The site on this yippee-like protein asks a binder to satisfy several kinds of chemistry at once. A loop exposes backbone groups that need hydrogen-bond partners, hydrophobic and aromatic side chains lie beside them, and lysine, arginine and histidines add basic groups. The binder is a 114-residue nanobody, numbered sequentially along its chain, as is the target. Nothing here is measured: structures and effects on binding alike come from a prediction model.

Target sequence: MAPRGGTAQAEQHARTFRSYLPMGVRTYSCIHCRAHLADHHQLISKSFQGSQGRAYLFNSVVNVGCGPAEERVLLTGLHAVADIYCESCKTTLGWKYEHAFETSQKYKEGKYIIEVAHMVKENCWE

Starting nanobody: QVQLVESGGGLVQVGGSLRLSCVVSGSNFEDASAGWYRQAPGKRREMVADIGIYGETKYAGSVKGRFTISRDNAKKTSYLQMNNVKPEDTGVYYCRLIAPNLYWGQGTQVTVSS

Backbone model:
């Protein structure tokens, strides 16, 4: 069930996902369903890696659901992470850092990784 | 192997100006946000300014309108232009990079005197 939303054409007066980012802001969106995921201002680093290649670290995201947190050994050490998925279409996106066991990595806690393969750029990009 | 080297600190009179530089080596500087933090004696290190990968800036309220952060990706350098400095701007200024580890420079002292 798509909620009614702002930029819709005729049939698109209905909302297709829970939250919309402001119009005119560079946006990362779900590659599958185009739900907004993050304002570009939330991008912290492009230097991360996931199983499908390059991944981006975001300070905050929208329209994202989390699975249960599980401990994993990542490139930067042991972390408790929760897989994340697009809340609209359920495609896998990446993970959320719930806990970092190394002090040098604690800046990641509460922040989100989305793999580039799951995103497209929308609005005002050059 | 990632290194961050600050320069440009020193003594500056109240109301004066100073420009700090942070040269980054051993990383893809252009792929990370960059920041400047400061620590006054007896206080916690605090954010002064951040600049995003696409040039978006954020400032602490206490420096907004007086300080300007910028970046030059070709030179792998971030800059902090400090104008109209005040005594409370005194402290050690650190540049910061996230790529993917959190990296800090050694710090450069800024002392504001009347």
């Amino acid at each position: 069930m798509a909620p009614r939303g702002g930029t819709a054409q005729a049939e698109q007066h209905a909302r297709t996902f829970r939250s919309y980012l402001p119009m005119g802001v560079r946006t990362y969106s779900c590659i599958h369903c185009r739900a907004h995921l993050a304002d570009h201002h939330q991008l912290i680093s492009k230097s991360f890696q996931g199983s499908q290649g390059r991944a981006y670290l975001f300070n905050s995201v929208v329209n994202v659901g989390c699975g249960p947190a599980e401990e994993r050994v990542l490139l930067t050490g042991l972390h408790a992470v929760a897989d994340i998925y697009c809340e609209s279409c359920k495609t896998t996106l990446g993970w959320k850092y719930e806990h970092a066991f190394e002090t040098s990595q604690k800046y990641k806690e509460g922040k989100y990784i989305i793999e580039v393969a799951h995103m497209v750029k929308e609005n005002c990009w050059e | 192997q990632v290194q961050l080297v600050e320069s440009g600190g020193g003594l500056v009179q109240v109301g004066g100006s100073l420009r700090l530089s942070c040269v980054v080596s051993g990383s893809n500087f252009e792929d990370a946000s960059a920041g400047w933090y400061r620590q006054a004696p007896g206080k916690r290190r605090e954010m002064v300014a951040d600049i995003g990968i696409y040039g978006e800036t954020k400032y602490a309220g206490s420096v907004k309108g007086r300080f300007t952060i910028s970046r030059d990706n070709a030179k792998k350098t971030s800059y902090l232009q400090m104008n109209n400095v005040k005594p409370e701007d005194t402290g050690v200024y650190y540049c910061r990079l996230i790529a993917p580890n959190l990296y800090w420079g050694q710090g450069t002292q800024v002392t504001v005197s009347s």

In the starting model, the binder's CDR1 and CDR2 loops gather around the target loop from Leu43 to Lys46, while CDR3 reaches the target's Phe48 and the helix bearing Tyr107. Each step makes one or two substitutions in the parent sequence, meaning the best binder design so far.

The first step is Tyr54→Met in CDR2. The tyrosine hydrogen-bonds to target Tyr28 and Lys46 and lies against His40, Leu43 and Trp125. If this substitution is made, binding is likely to be poorer. The model no longer places the nanobody reliably, probably because methionine supplies neither a flat ring nor a hydroxyl. Tyr54 stays.

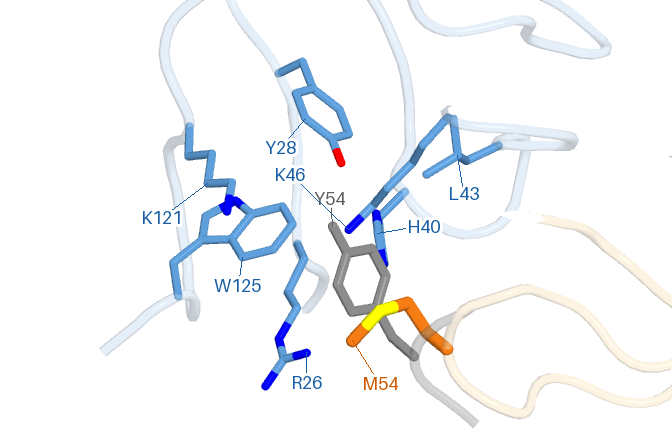
Tyr54→Met near target Tyr28, His40, Leu43, Lys46 and Trp125, with the old side chain gray, the new one orange and target residues blue. Dashes in these pictures mark polar contacts in a single prediction; the text counts only contacts that most of the models share.

Glu56→Ala shortens a CDR2 side chain that rests against His41, in a target helix. There is reason to expect that this makes binding weaker. No dependable complex emerges, which suggests that the glutamate's reach or charge matters beside the histidine. The parent sequence is unchanged.

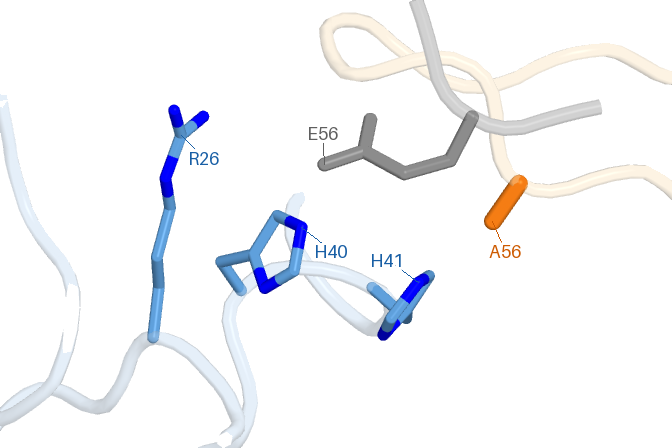
Glu56→Ala beside target His40 and His41.

Ser33→Trp alters a CDR1 residue that touches target Ile44 and hydrogen-bonds to its backbone through both main chain and side chain. Taken on its own, the substitution appears to disfavor predicted binding, and it is dropped. The binder's placement becomes uncertain. Where two backbones approach this closely, a hydroxyl can fit and bond, whereas an indole probably has no room.

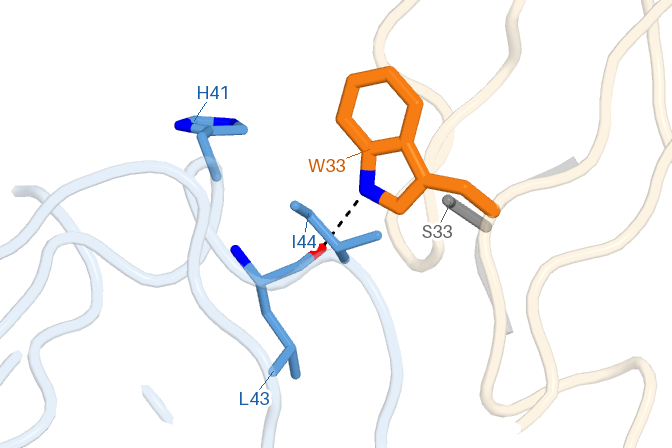
Ser33→Trp with target His41, Leu43 and Ile44.

In CDR3, Pro100→Val replaces a residue that contacts target Ser47 and Phe48 and makes a backbone hydrogen bond to Tyr107. Compared with the parent sequence, it produces much tighter predicted binding and is carried forward. Valine keeps the Phe48 contact and the Tyr107 bond but leaves Ser47. It adds no contact, so the gain may come from releasing the constraint that proline's ring puts on the loop.

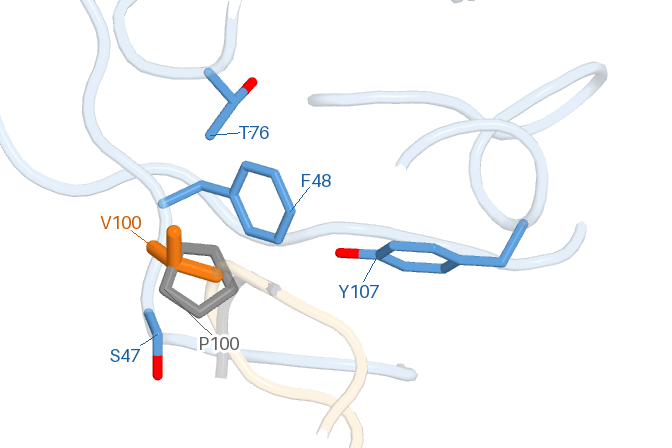
Pro100→Val among target Ser47, Phe48, Thr76 and Tyr107.

The next step pairs Ser33→Ile with Ile53→Phe. The serine bonds to target Ile44, and the CDR2 isoleucine lies along target Leu43, Ser45 and Lys46. Given both substitutions, the model would expect greatly diminished binding, so neither is kept. It finds no convincing arrangement. Both add bulk against the same loop and one removes a hydroxyl, but their effects cannot be separated here.

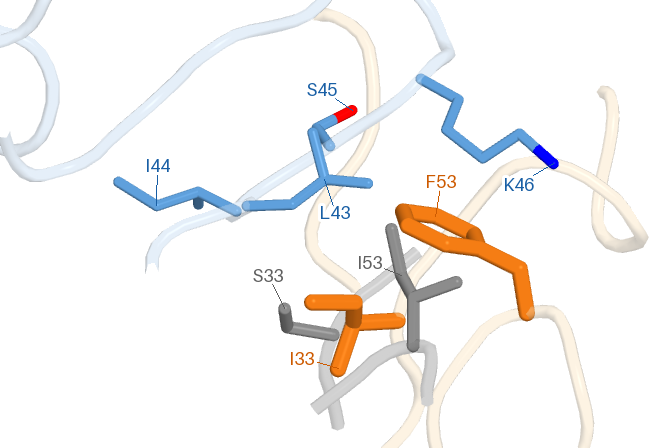
Ser33→Ile and Ile53→Phe along target Leu43 to Lys46.

Asn101→Asp puts a charge on a CDR3 residue that hydrogen-bonds to target Gln105. If it is made in this parent sequence, binding is likely to be poorer, and it is set aside. Aspartate keeps the bond, while binder Ala99 and Val100 gain backbone hydrogen bonds to target Tyr107 and Lys108, respectively. These contacts do not explain the decline.

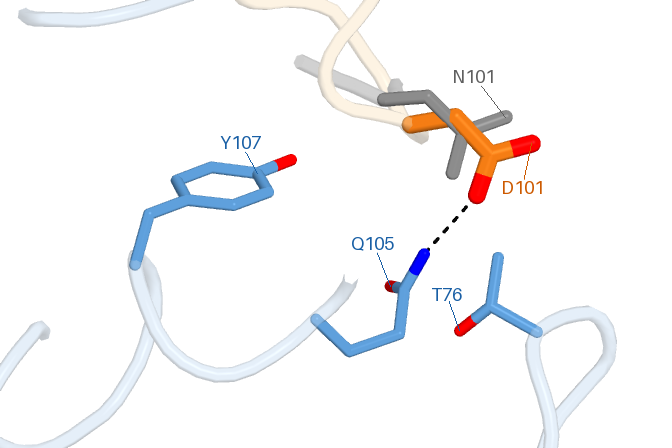
Asn101→Asp near target Thr76, Gln105 and Tyr107.

Leu102→Phe changes a CDR3 side chain that sits against target Tyr107. There is reason to expect that this makes binding much weaker. The model cannot settle on a complex. Although two aromatic rings can stack, this spot may suit only leucine's smaller, more adaptable shape. Leucine remains.

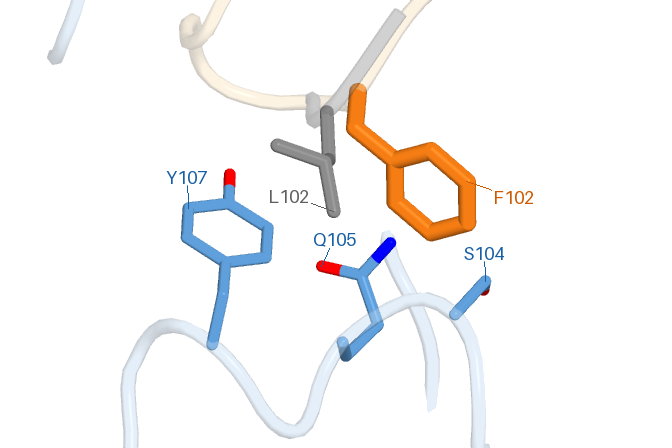
Leu102→Phe beside target Ser104, Gln105 and Tyr107.

Asp31→Glu lengthens a CDR1 residue that forms a salt bridge with target Arg54, touches Lys46 and pairs with that lysine's backbone. Taken on its own, it appears to disfavor binding in the model and is not retained. All these interactions survive, so the cause is unclear. The longer side chain may pay more in lost flexibility to make the same salt bridge.

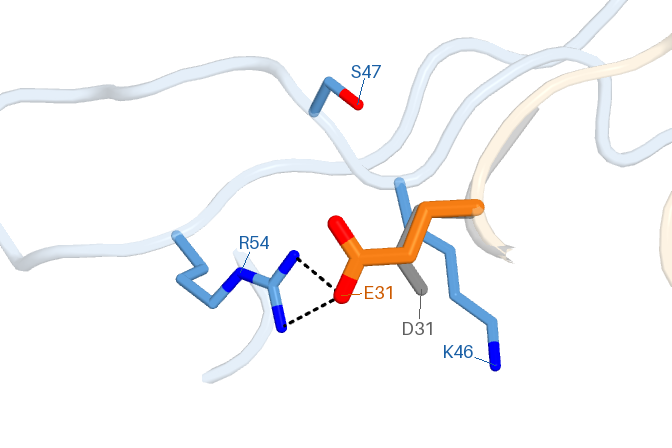
Asp31→Glu with target Lys46, Ser47 and Arg54.

Tyr54→Asn and Leu102→Gln together replace the binder's ring among target Tyr28, His40, Leu43, Lys46 and Trp125 and its leucine against target Tyr107. Compared with the parent sequence, the pair produces far looser predicted binding and is discarded. The docking becomes unreliable. Amides probably substitute poorly for these broad, largely nonpolar surfaces, though the share due to each is unknown.

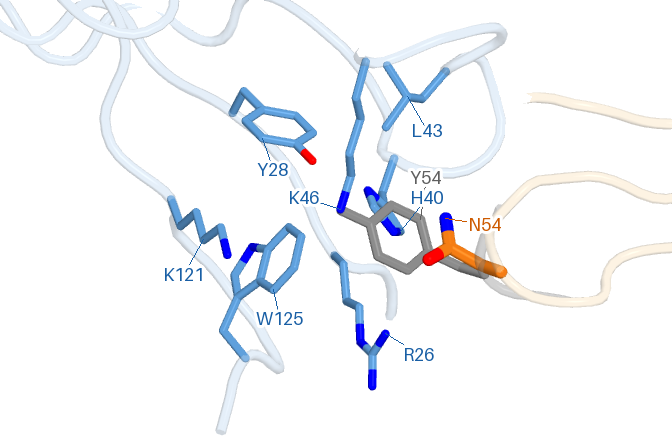
Tyr54→Asn near target Tyr28, His40, Leu43, Lys46 and Trp125.

Ile53→Val trims one carbon from the side chain lying along target Leu43, Ser45 and Lys46. Given this substitution, the model would expect essentially unaltered binding. Valine gives up Ser45 but still meets Leu43 and Lys46, suggesting that the extra carbon contributes little. The parent sequence keeps isoleucine.

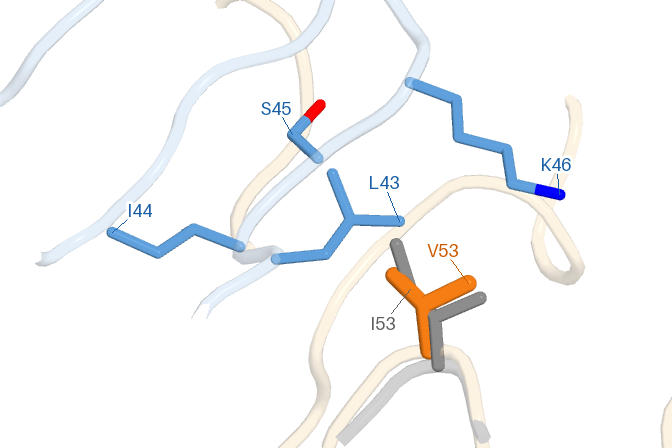
Ile53→Val along target Leu43, Ile44, Ser45 and Lys46.

Asp31→Trp comes with Leu102→Phe, replacing the binder's partner for target Lys46 and Arg54 and its leucine against target Tyr107. If both are made, binding is likely to be far poorer, and the parent sequence stands. No trustworthy structure results. Tryptophan cannot form the salt bridge, but Leu102→Phe alone has a similar predicted effect, so the cost of the tryptophan cannot be judged.

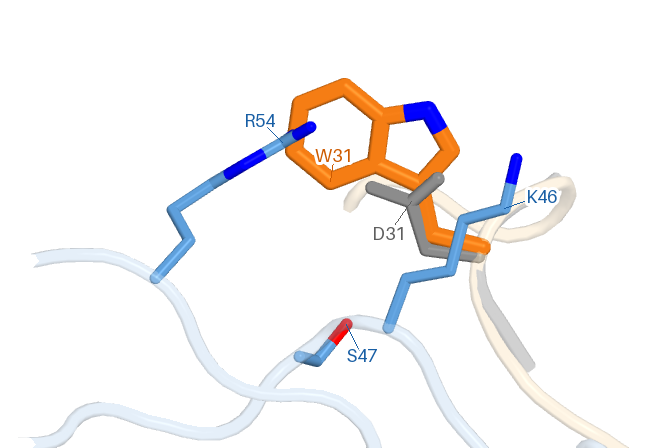
Asp31→Trp with target Lys46, Ser47 and Arg54.

Another step combines Ile53→Val, at the contact with target Leu43, Ser45 and Lys46, with Asn101→Asp, at the hydrogen bond to target Gln105. There is reason to expect that the pair makes binding stronger, and both enter the parent sequence. Val53 again lets go of Ser45. Asp101 now bonds to target Tyr107 as well as Gln105, and the backbone bond to Tyr107 passes from binder Val100 to Leu102. Neither substitution helps alone, so the gain seems to need both, perhaps through a slight reseating of CDR3.

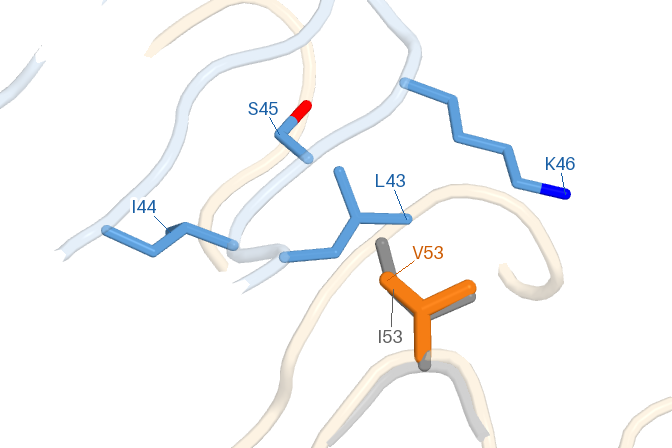
Ile53→Val beside target Leu43 to Lys46.

Ala99→Val enlarges a CDR3 residue whose backbone now hydrogen-bonds to target Ser45. Taken on its own, it appears to strongly disfavor predicted binding and is left behind. The Ser45 bond persists, and binder Val100 regains target Phe48 and its backbone bond to Tyr107, but Asp101 and Leu102 lose their bonds to that tyrosine. The branched side chain probably pushes the loop out of its newer arrangement.

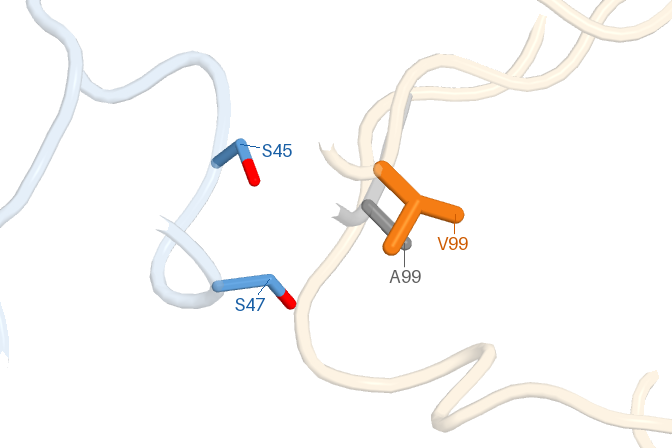
Ala99→Val near target Ser45 and Ser47.

Val53→Phe introduces a ring where valine touches target Leu43 and Lys46. Compared with the parent sequence, it produces much looser binding in the prediction, and valine stays. The nanobody's position is left unresolved. A space that accepts valine or isoleucine seems too shallow for phenylalanine, which may also have hurt the earlier pairing with Ser33→Ile.

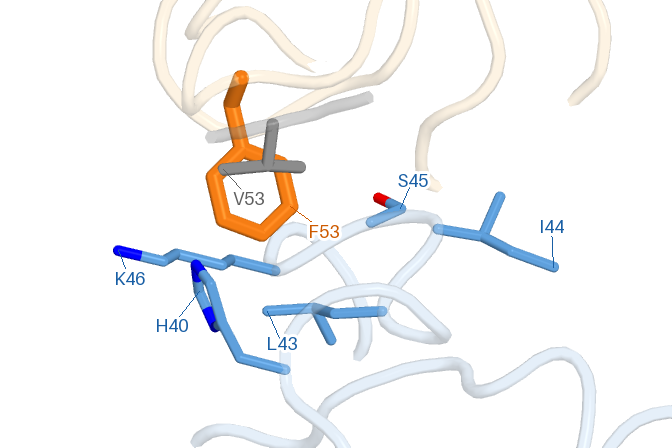
Val53→Phe with target His40 and Leu43 to Lys46.

Glu56→Ile puts a hydrophobic side chain at the contact with target His41. Given this substitution, the model would expect sharply diminished binding, so it is not adopted. Isoleucine still touches His41, but the backbone bond to target Ser45 shifts from binder Ala99 to Ile98, and Asp101 and Leu102 lose their bonds to target Tyr107. Since alanine also fares poorly, the carboxylate may be what suits this histidine-rich patch, although no salt bridge is modelled.

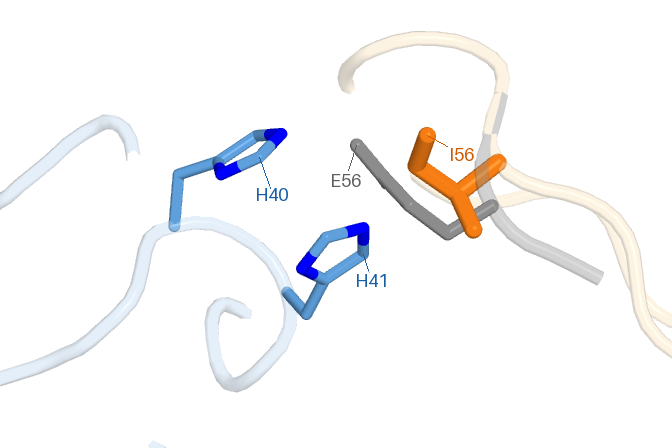
Glu56→Ile beside target His40 and His41.

Leu102→Pro changes a residue that now meets target Tyr107 through both its side chain and a backbone hydrogen bond. If it is made, binding is likely to be much poorer. The model offers no credible complex. Proline lacks leucine's reach and its backbone NH and restricts the loop, any of which could disturb the fit. Leucine is kept.

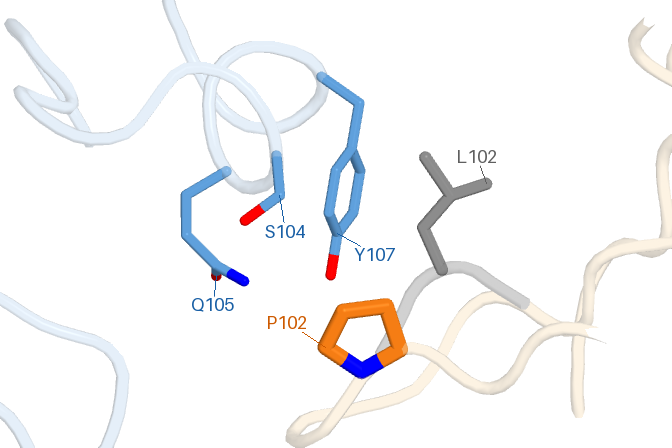
Leu102→Pro near target Ser104, Gln105 and Tyr107.

Val100→Asp places an acid at a CDR3 position that, in the current parent sequence, touches target Ser47. There is reason to expect that this makes binding stronger, and it is carried forward. Aspartate keeps the same contact and adds none, leaving the gain unexplained by contacts. Like valine it is free of proline's ring, and its charge may suit the nearby basic residues.

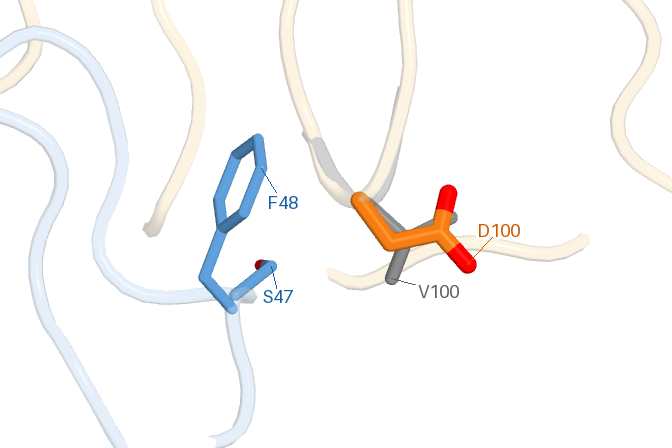
Val100→Asp beside target Ser47 and Phe48.

The best design overall carries Ile53→Val, Pro100→Asp and Asn101→Asp. Its interface is confidently modelled, and its predicted binding is far better than that of the starting nanobody.

Final nanobody: QVQLVESGGGLVQVGGSLRLSCVVSGSNFEDASAGWYRQAPGKRREMVADIGVYGETKYAGSVKGRFTISRDNAKKTSYLQMNNVKPEDTGVYYCRLIADDLYWGQGTQVTVSS

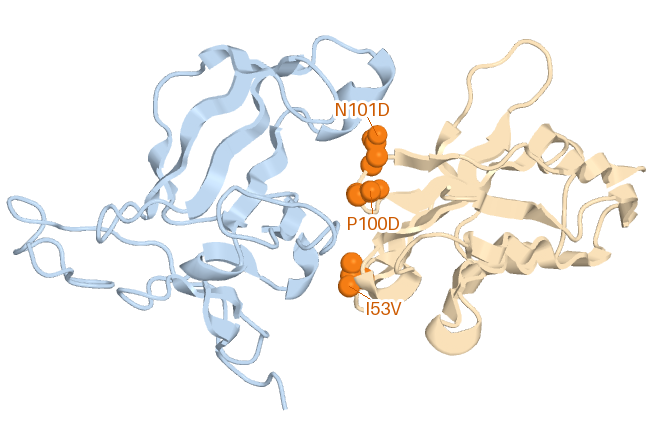
The final complex, with the target pale blue, the binder pale orange and side chains that differ from the start as orange spheres.

The predictions favor a binder that fits closely along the target loop from Leu43 to Lys46. Binder Ser33 offers a small hydroxyl to the backbone of target Ile44, and binder Asp31 a short acid to target Arg54 while pairing with the Lys46 backbone. In CDR2, the preference is for a compact aliphatic residue at 53 against target Leu43, tyrosine at 54 to combine hydrogen bonds with a broad ring contact, and glutamate at 56 beside target His41.

In CDR3, binder Ile98, never varied here, touches target Ile44 and Tyr107. The predictions favor a small alanine at 99, aspartate over valine or proline at 100, and leucine at 102 against target Tyr107. Aspartate at 101, bonding to target Gln105 and Tyr107, is favored in combination with binder Val53. They argue against added bulk at binder positions 33, 53, 99 and 102, proline at 102, a longer acid at 31, nonpolar replacements at 56 and loss of the tyrosine at 54.